Researcher: The target is bS20, a protein of the small ribosomal subunit, from Fibrobacterota. Its sequence is: MPSHKSCRKRIATSKKQNVRNRTAKSRMNTAIKRVLSAKDSTSAQTELKNAYSVIDKTAQAGIIHRNMAANRKASLAKAVRKIGA

The starting binder is a nanobody, numbered sequentially rather than by an antibody scheme: EVQLAESGGGLVEPGGSLRLSCAASGRGSIFPSLGWGRQAPGKQRELVATIYLSGKKKYVDSVKGRFTISRDNAKNTVYLQMNSLKPEDTAVYYCNADVISLDEPDYESWGQGTQVTVSS

The predicted pose of the binder on its target:
């Protein structure tokens, strides 16, 4: 168990980093909610492009793992297809 | 891990009504869909009704016109108003959620179930 602790500790070492992390996650969740709340396929596709950008930026900042970003984008694409069905 | 807390099941006469509730909780989680499935003895579980964040609703044909699904997005709570109940509606009703969580891959979750019995 020791290797997991040291990796996580290095990622979240400062108060400023914690505030930035919470803000980025909130922005990502807001973008996700806008996609999921869309009333039609056209607006959903517009929101999806924005959400992809926000999710990618969040992963590039090291706030979420790249595998999580990929999973999130796949789930949103699936959800947008359901809106059109 | 999210928690799904069902309530509102019980025994009711044919033609009667029940209202099921399910509160979905989990810090930082988003619920793209909330809904209800049911499983009668000896049968496979079936989805009965689903409601999306957009407000779009879907029902299995056997309950259309009798059941109404709704959600309170502020409380992450889903409701199922069941009217004109029939003996064939007898089943364990399970709350169902798609979950987008903080640091885990997205997943589907089911509650523990609430018994609905429609009998004379």
């Amino acid at each position: 168990m020791p290797s997991h602790k040291s990796c996580r500790k290095r990622i979240a070492t400062s108060k400023k980093q914690n505030v930035r992390n919470r803000t980025a996650k909130s922005r990502m969740n807001t973008a996700i909610k806008r996609v999921l709340s869309a009333k039609d396929s056209t607006s959903a596709q517009t929101e999806l492009k924005n959400a992809y950008s926000v999710i990618d930026k969040t992963a590039q900042a090291g706030i979420i793992h790249r595998n999580m970003a990929a999973n999130r984008k796949a789930s949103l694409a699936k959800a947008v297809r359901k809106i059109g069905a | 891990e999210v928690q799904l807390a069902e309530s509102g099941g019980g025994l009711v006469e044919p033609g009667g009504s029940l209202r099921l509730s399910c509160a979905a909780s989990g810090r930082g989680s988003i619920f793209p869909s909330l809904g209800w499935g049911r499983q009668a003895p000896g049968k496979q579980r079936e989805l009965v009704a689903t409601i999306y964040l957009s407000g779009k609703k879907k029902y299995v044909d056997s309950v259309k016109g009798r059941f109404t699904i709704s959600r309170d997005n502020a409380k992450n709570t889903v409701y199922l108003q069941m009217n004109s109940l029939k003996p064939e509606d007898t089943a364990v009703y399970y709350c169902n959620a798609d979950v987008i969580s903080l640091d885990e891959p997205d997943y589907e979750s089911w509650g523990q179930g609430t018994q609905v019995t429609v009998s004379s």

Where does it sit?

Modeller: On a mostly helical surface mixing positive and hydrophobic side chains. The binder's CDR1 lies against target N29, I32, K33 and L36, CDR2 reaches from L36 to K39 and over to the C-terminus, and CDR3 meets K25, I32, R72 and S75. All the structures and binding outcomes here come from prediction, not measurement.

Researcher: True or false: the S54N variant binds less tightly than the starting design.

Modeller: False; it is predicted to bind more tightly. In CDR2, serine touches target S37 and makes backbone hydrogen bonds with L36 and K39. Asparagine keeps these and adds a bond to the backbone of A38, probably because its amide reaches farther. Binder G28 also gains a backbone bond to target N29. This becomes the baseline, the design we build on and compare against.

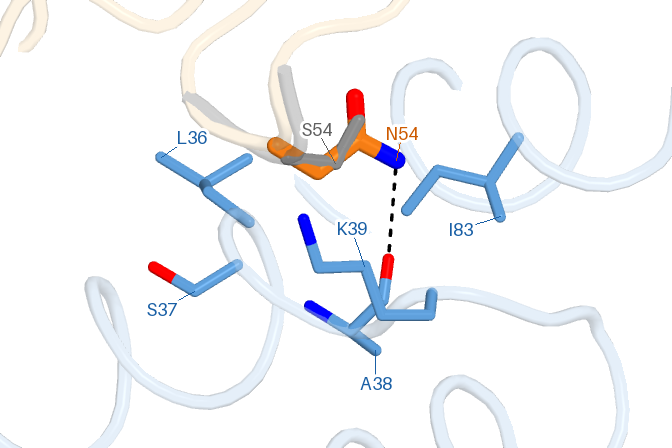
S54N beside target L36 to K39, with the old side chain gray, the new one orange and target residues blue. These views use one predicted model apiece and draw its polar contacts as dashes; some don't hold up in repeat predictions, and the text doesn't count them.

Researcher: What is the expected outcome of G28P/I30F in CDR1?

Modeller: Probably diminished binding, so the baseline stays. Phenylalanine touches the same target residues as isoleucine, N29, I32 and K33, but proline loses glycine's backbone bond to N29. Some CDR2 hydrogen bonds and a CDR3 salt bridge go too, though another bridge forms. A stiffer or bulkier loop may shift the binder, but either change could be responsible.

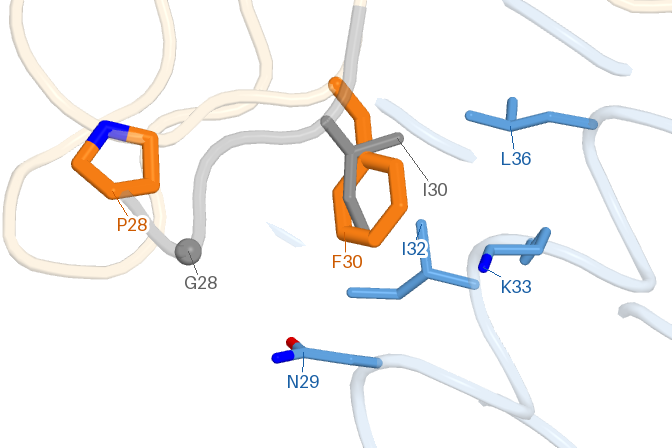
G28P/I30F with target N29, I32, K33 and L36.

Researcher: How does N54M/D103F/D106Q look for binding?

Modeller: Very poor: predicted binding deteriorates sharply, and no reliable complex emerges. The changes remove the CDR2 amide that bonds to target A38 and two CDR3 salt bridges, D103 to target K25 and D106 to target R72. With three polar groups replaced together, the blame can't be assigned. The baseline stands.

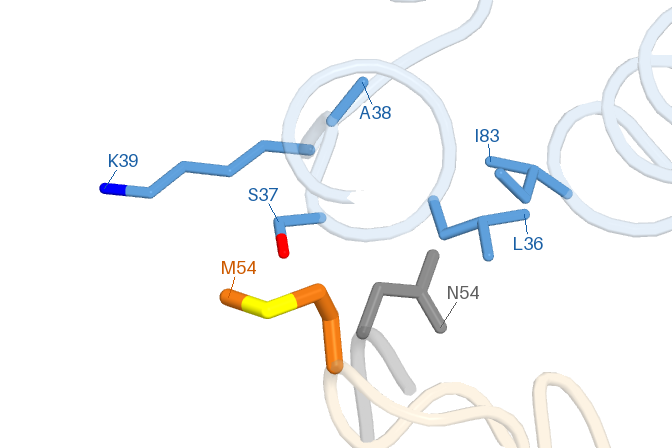
N54M near target L36 to K39.

Researcher: True or false: N54D alone weakens binding.

Modeller: True, and by a lot in the prediction, which finds no convincing placement. Aspartate has asparagine's shape, and its charge might seem to suit target K39. But it cannot donate a hydrogen bond, and backbone carbonyls in this loop may repel it. We keep asparagine.

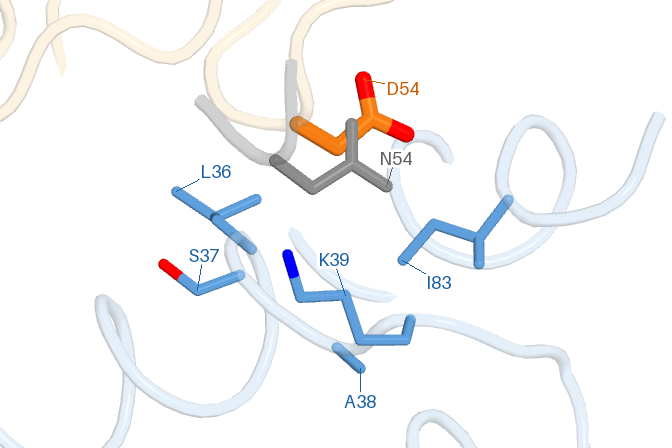
N54D with target S37, A38 and K39.

Researcher: What should we expect from P32Q?

Modeller: Probably unchanged binding. This CDR1 position rests on target L36 as either proline or glutamine, so the ring seems dispensable. A few contacts elsewhere drop out, including binder I100 against target I32, without evident cost. The change isn't carried forward.

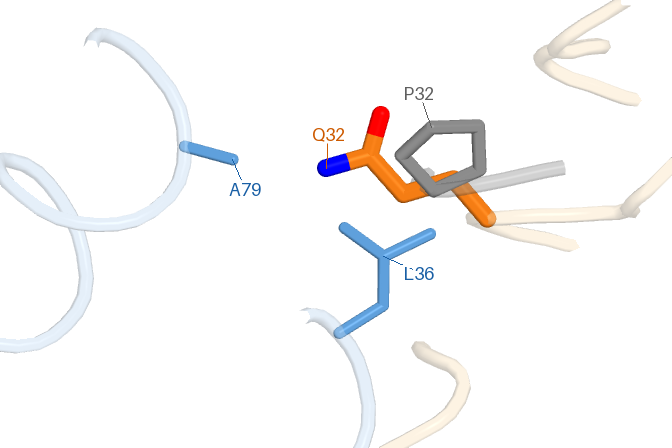
P32Q with target L36 and A79.

Researcher: How does N54L look?

Modeller: Poor, with a large predicted loss and again no trustworthy pose. Leucine is about asparagine's size but offers no side-chain hydrogen bond to the target's A38 backbone. Since serine is tolerated and aspartate isn't, the position seems to prefer a compact, uncharged, polar group. Asparagine stays.

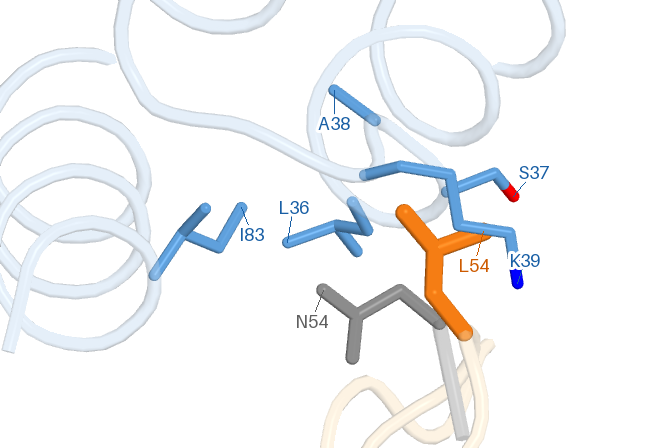
N54L laid onto the earlier design's pose, near target L36 to K39.

Researcher: True or false: the L53Y variant binds less tightly than the baseline.

Modeller: False; it is modelled to bind much more tightly. In CDR2, leucine touches only target L36, whereas tyrosine covers K33 as well. A broad ring plausibly suits both the leucine and the lysine's hydrocarbon stem. Binder D98 also gains a salt bridge to target K82, while G28 loses its bond to target N29. This is the new baseline.

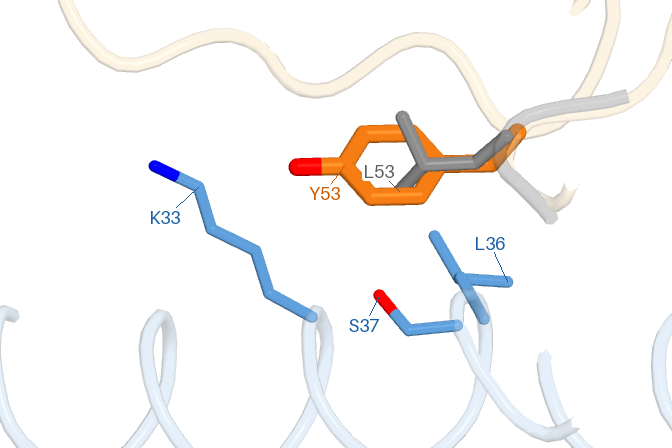
L53Y with target K33, L36 and S37.

Researcher: What is the expected outcome of L102V?

Modeller: Probably about the same binding. This CDR3 leucine only grazes target K25, N29 and M68, and valine grazes M68 and R72. Neither is well seated, which may be why shortening the side chain matters so little. The baseline keeps leucine.

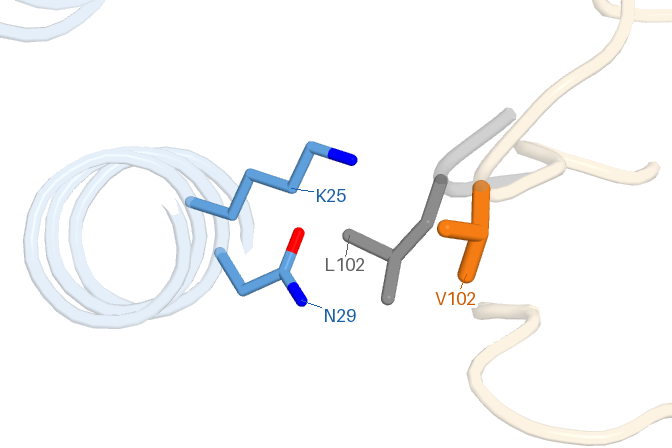
L102V near target K25 and N29.

Researcher: How does Y53Q look for binding?

Modeller: Poor; computed binding falls steeply. Glutamine still touches target L36 but gives up K33. A flexible polar chain is probably a weak substitute for a flat ring on this stretch of helix. Tyrosine stays.

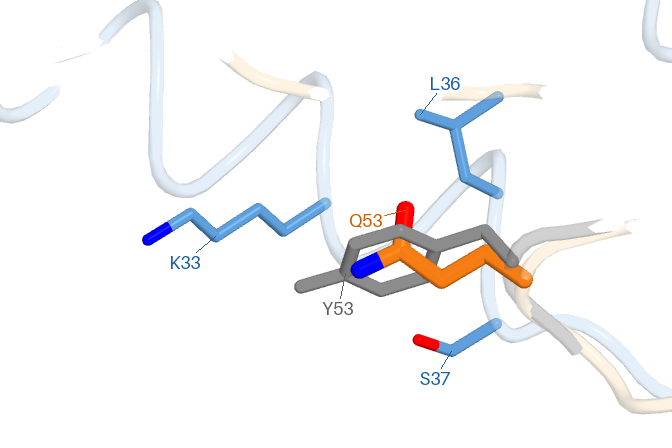
Y53Q with target K33, L36 and S37.

Researcher: True or false: Y53A/D106Y binds less tightly than the baseline.

Modeller: False; predicted binding is roughly equal. Alanine keeps target L36 and loses K33. In CDR3, the new tyrosine abandons aspartate's salt bridge to target R72 and lies along S75, K78, A79 and K82, while CDR2 gains contacts with target I83. The new packing may offset the losses, though neither change is isolated. The baseline is unchanged.

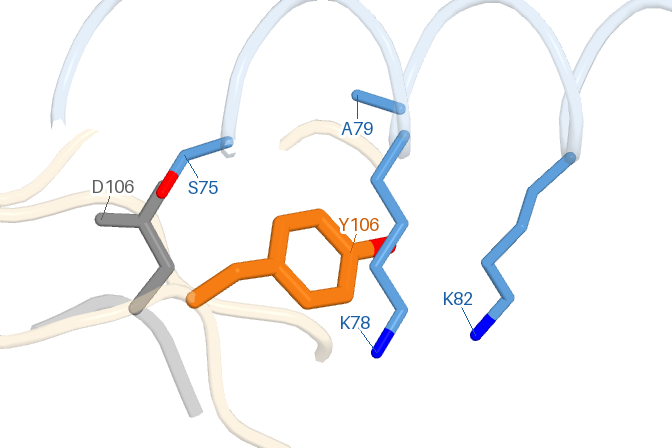
D106Y with target S75, K78, A79 and K82, the old binder laid onto the new pose.

Researcher: What is expected of P32R/Y53P/K56F?

Modeller: Probably greatly diminished binding. In CDR1, arginine leaves target L36 to bond with S75. In CDR2, proline keeps L36 without K33, and phenylalanine merely brushes K39, unable to replace lysine's hydrogen bonds to the target backbone at K82 and A85. Binder D98 loses its salt bridge too. Any of the three could contribute, and none is kept.

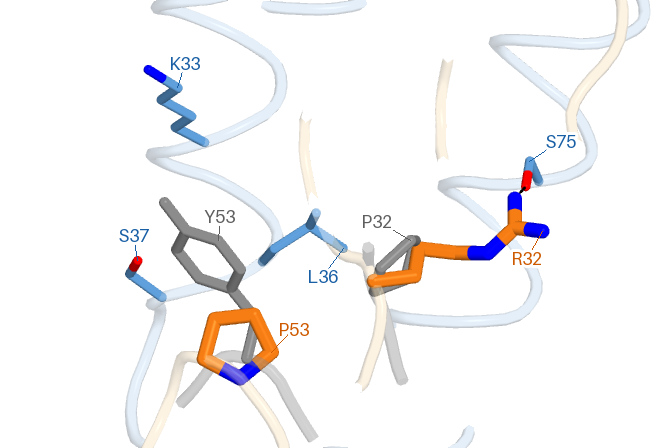
P32R and Y53P with target K33, L36, S37 and S75.

Researcher: How does Y52V/Y53N look?

Modeller: Poor; binding is predicted to deteriorate. Valine still meets target K82, as Y52 does, but asparagine at 53 touches only L36. Binder N54 and K56 each lose a hydrogen bond, to target K39 and K82 respectively. Removing two neighbouring rings may loosen CDR2 as a whole, so both tyrosines remain.

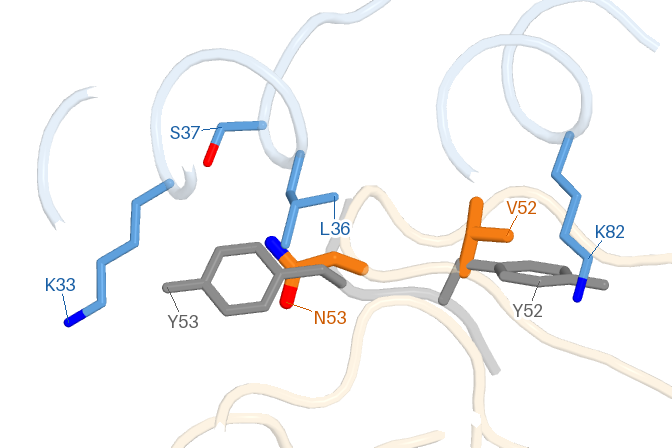
Y52V/Y53N with target K33, L36, S37 and K82.

Researcher: True or false: D103K weakens binding.

Modeller: False; it comes out roughly equal in the prediction. Reversing this CDR3 charge breaks the salt bridge to target K25 and leaves only a glancing contact with M68. The bridge apparently contributes little, perhaps because water competes for both partners. The baseline stays as it is.

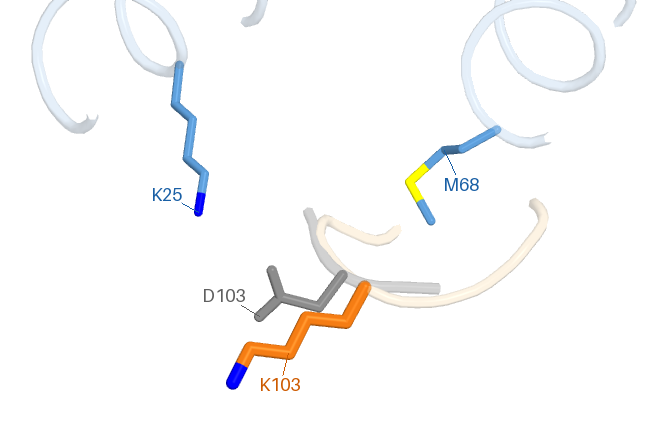
D103K with target K25 and M68.

Researcher: What is the expected outcome of S101I/L102V?

Modeller: Probably improved binding. Position 101 keeps its backbone bond to target R72, while valine now settles against K25, M28 and N29, where leucine made only light contact. A few contacts elsewhere are lost. L102V alone makes no clear difference, so I infer that isoleucine helps, perhaps by shaping CDR3 to seat its neighbour. Both changes enter the baseline.

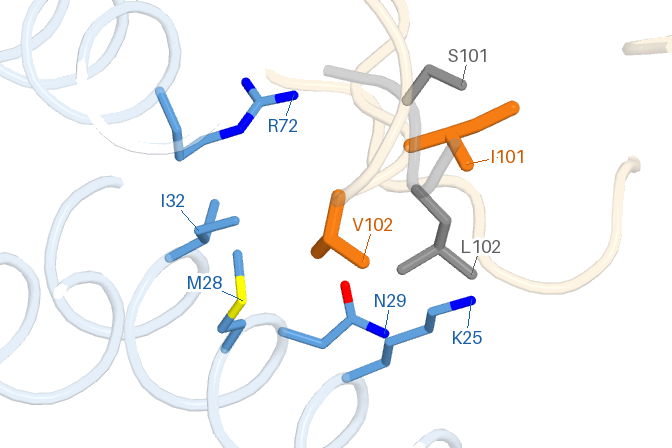
S101I/L102V with target K25, M28, N29, I32 and R72.

Researcher: How does N54S/V102L, restoring two original residues, look for binding?

Modeller: Poor, with a large computed drop. Serine loses the bond to the target's A38 backbone, and leucine keeps K25 and M28 but loses N29. The first fits the earlier comparison of serine and asparagine, and the second suggests valine suits this loop better, but their shares are unknown. We retain N54 and V102.

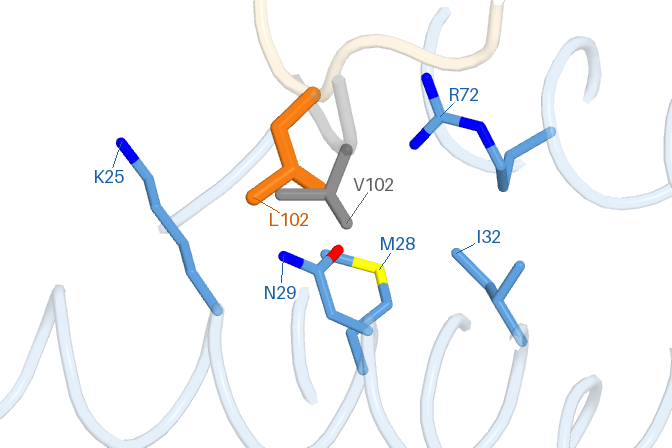
V102L with target K25, M28, N29, I32 and R72.

Researcher: True or false: I30A/Y53F/I101V binds less tightly than the baseline.

Modeller: True, far less tightly by prediction. In CDR1, alanine only skims target I32 and L36, where isoleucine fits against N29, I32 and K33. Phenylalanine keeps L36 but trades K33 for A79, V80 and I83, suggesting a shifted pose. Valine preserves the backbone bond to target R72. Lost bulk at 30 or the missing hydroxyl at 53 could matter, but neither is tested alone. The baseline holds.

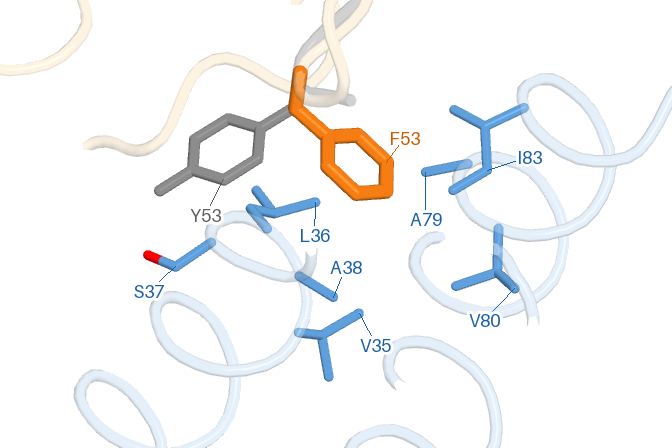
Y53F with target L36, A79, V80 and I83, the old binder laid onto the new pose.

Researcher: What should we expect from K57T/D98E/D103F?

Modeller: Probably improved binding. In CDR3, the longer glutamate forms a salt bridge with target K82, which aspartate hardly reaches in this baseline. Phenylalanine exchanges the K25 salt bridge for packing against target K25, M28, I63 and I64, a largely hydrophobic patch suited to a ring. Position 57 in CDR2 has no lasting contact either way, though K56 regains its bond to the target's K82 backbone. Credit can't be divided, and all three join the baseline.

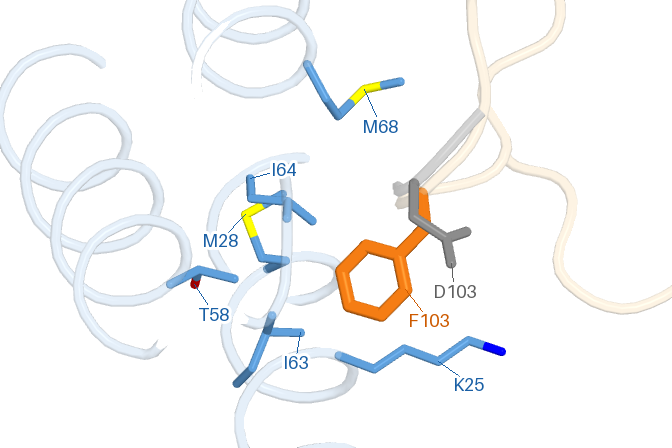
D103F with target K25, M28, I63 and I64.

Researcher: How does V102E look?

Modeller: Poor; modelled binding deteriorates. Glutamate gains a salt bridge to target K25 but loses valine's packing on M28, N29 and I32 and its backbone bond to R72. Binder P105 also leaves target M68. Despite some new contacts elsewhere, charge seems a bad trade for that snug fit. Valine stays.

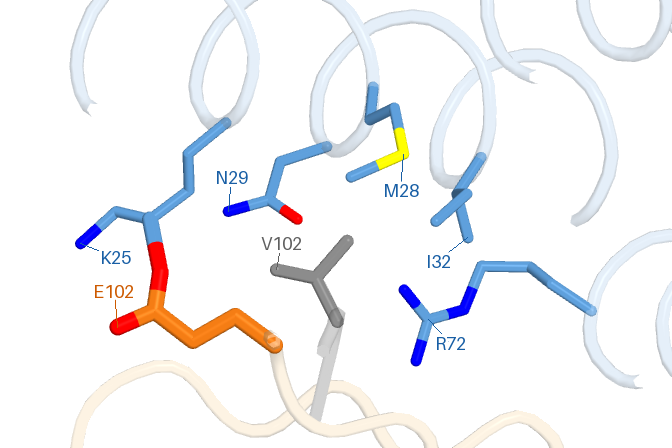
V102E with target K25, M28, N29, I32 and R72.

Researcher: Which design is best overall?

Modeller: The one carrying L53Y/S54N/K57T/D98E/S101I/L102V/D103F. It is predicted to bind far better than the start, with a confidently modelled interface. Its sequence is: EVQLAESGGGLVEPGGSLRLSCAASGRGSIFPSLGWGRQAPGKQRELVATIYYNGKTKYVDSVKGRFTISRDNAKNTVYLQMNSLKPEDTAVYYCNAEVIIVFEPDYESWGQGTQVTVSS

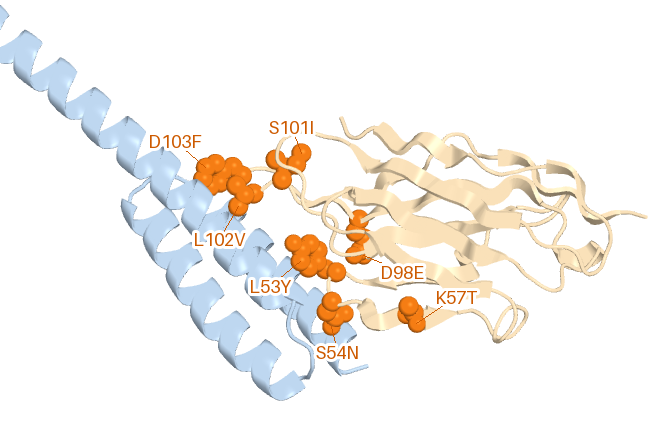
The whole final complex, with the target pale blue, the binder pale orange and side chains that differ from the start as orange spheres.

Researcher: So what does this target want from a binder?

Modeller: In CDR2, the predictions favor asparagine at 54, bonding to the target backbone at A38, and tyrosine at 53 against target L36. That tyrosine's K33 contact is absent from the final model, so it may not be the whole explanation. In CDR3, they favor a hydrophobic run of I101, V102 and F103, the last two covering target K25, M28, I32, I63 and I64 while the loop's backbone bonds to R72.

Around these, binder I30 rests on the target helix, K56 bonds to the target's C-terminal backbone, and E98 and D106 pair with target K82 and R72, although none of these four is tested alone. The predictions disfavor aspartate or leucine at 54, glutamine at 53 and glutamate at 102. Positive as the target is, adding acidic residues is no general recipe: near its K25, the predictions favor hydrophobic packing over a salt bridge.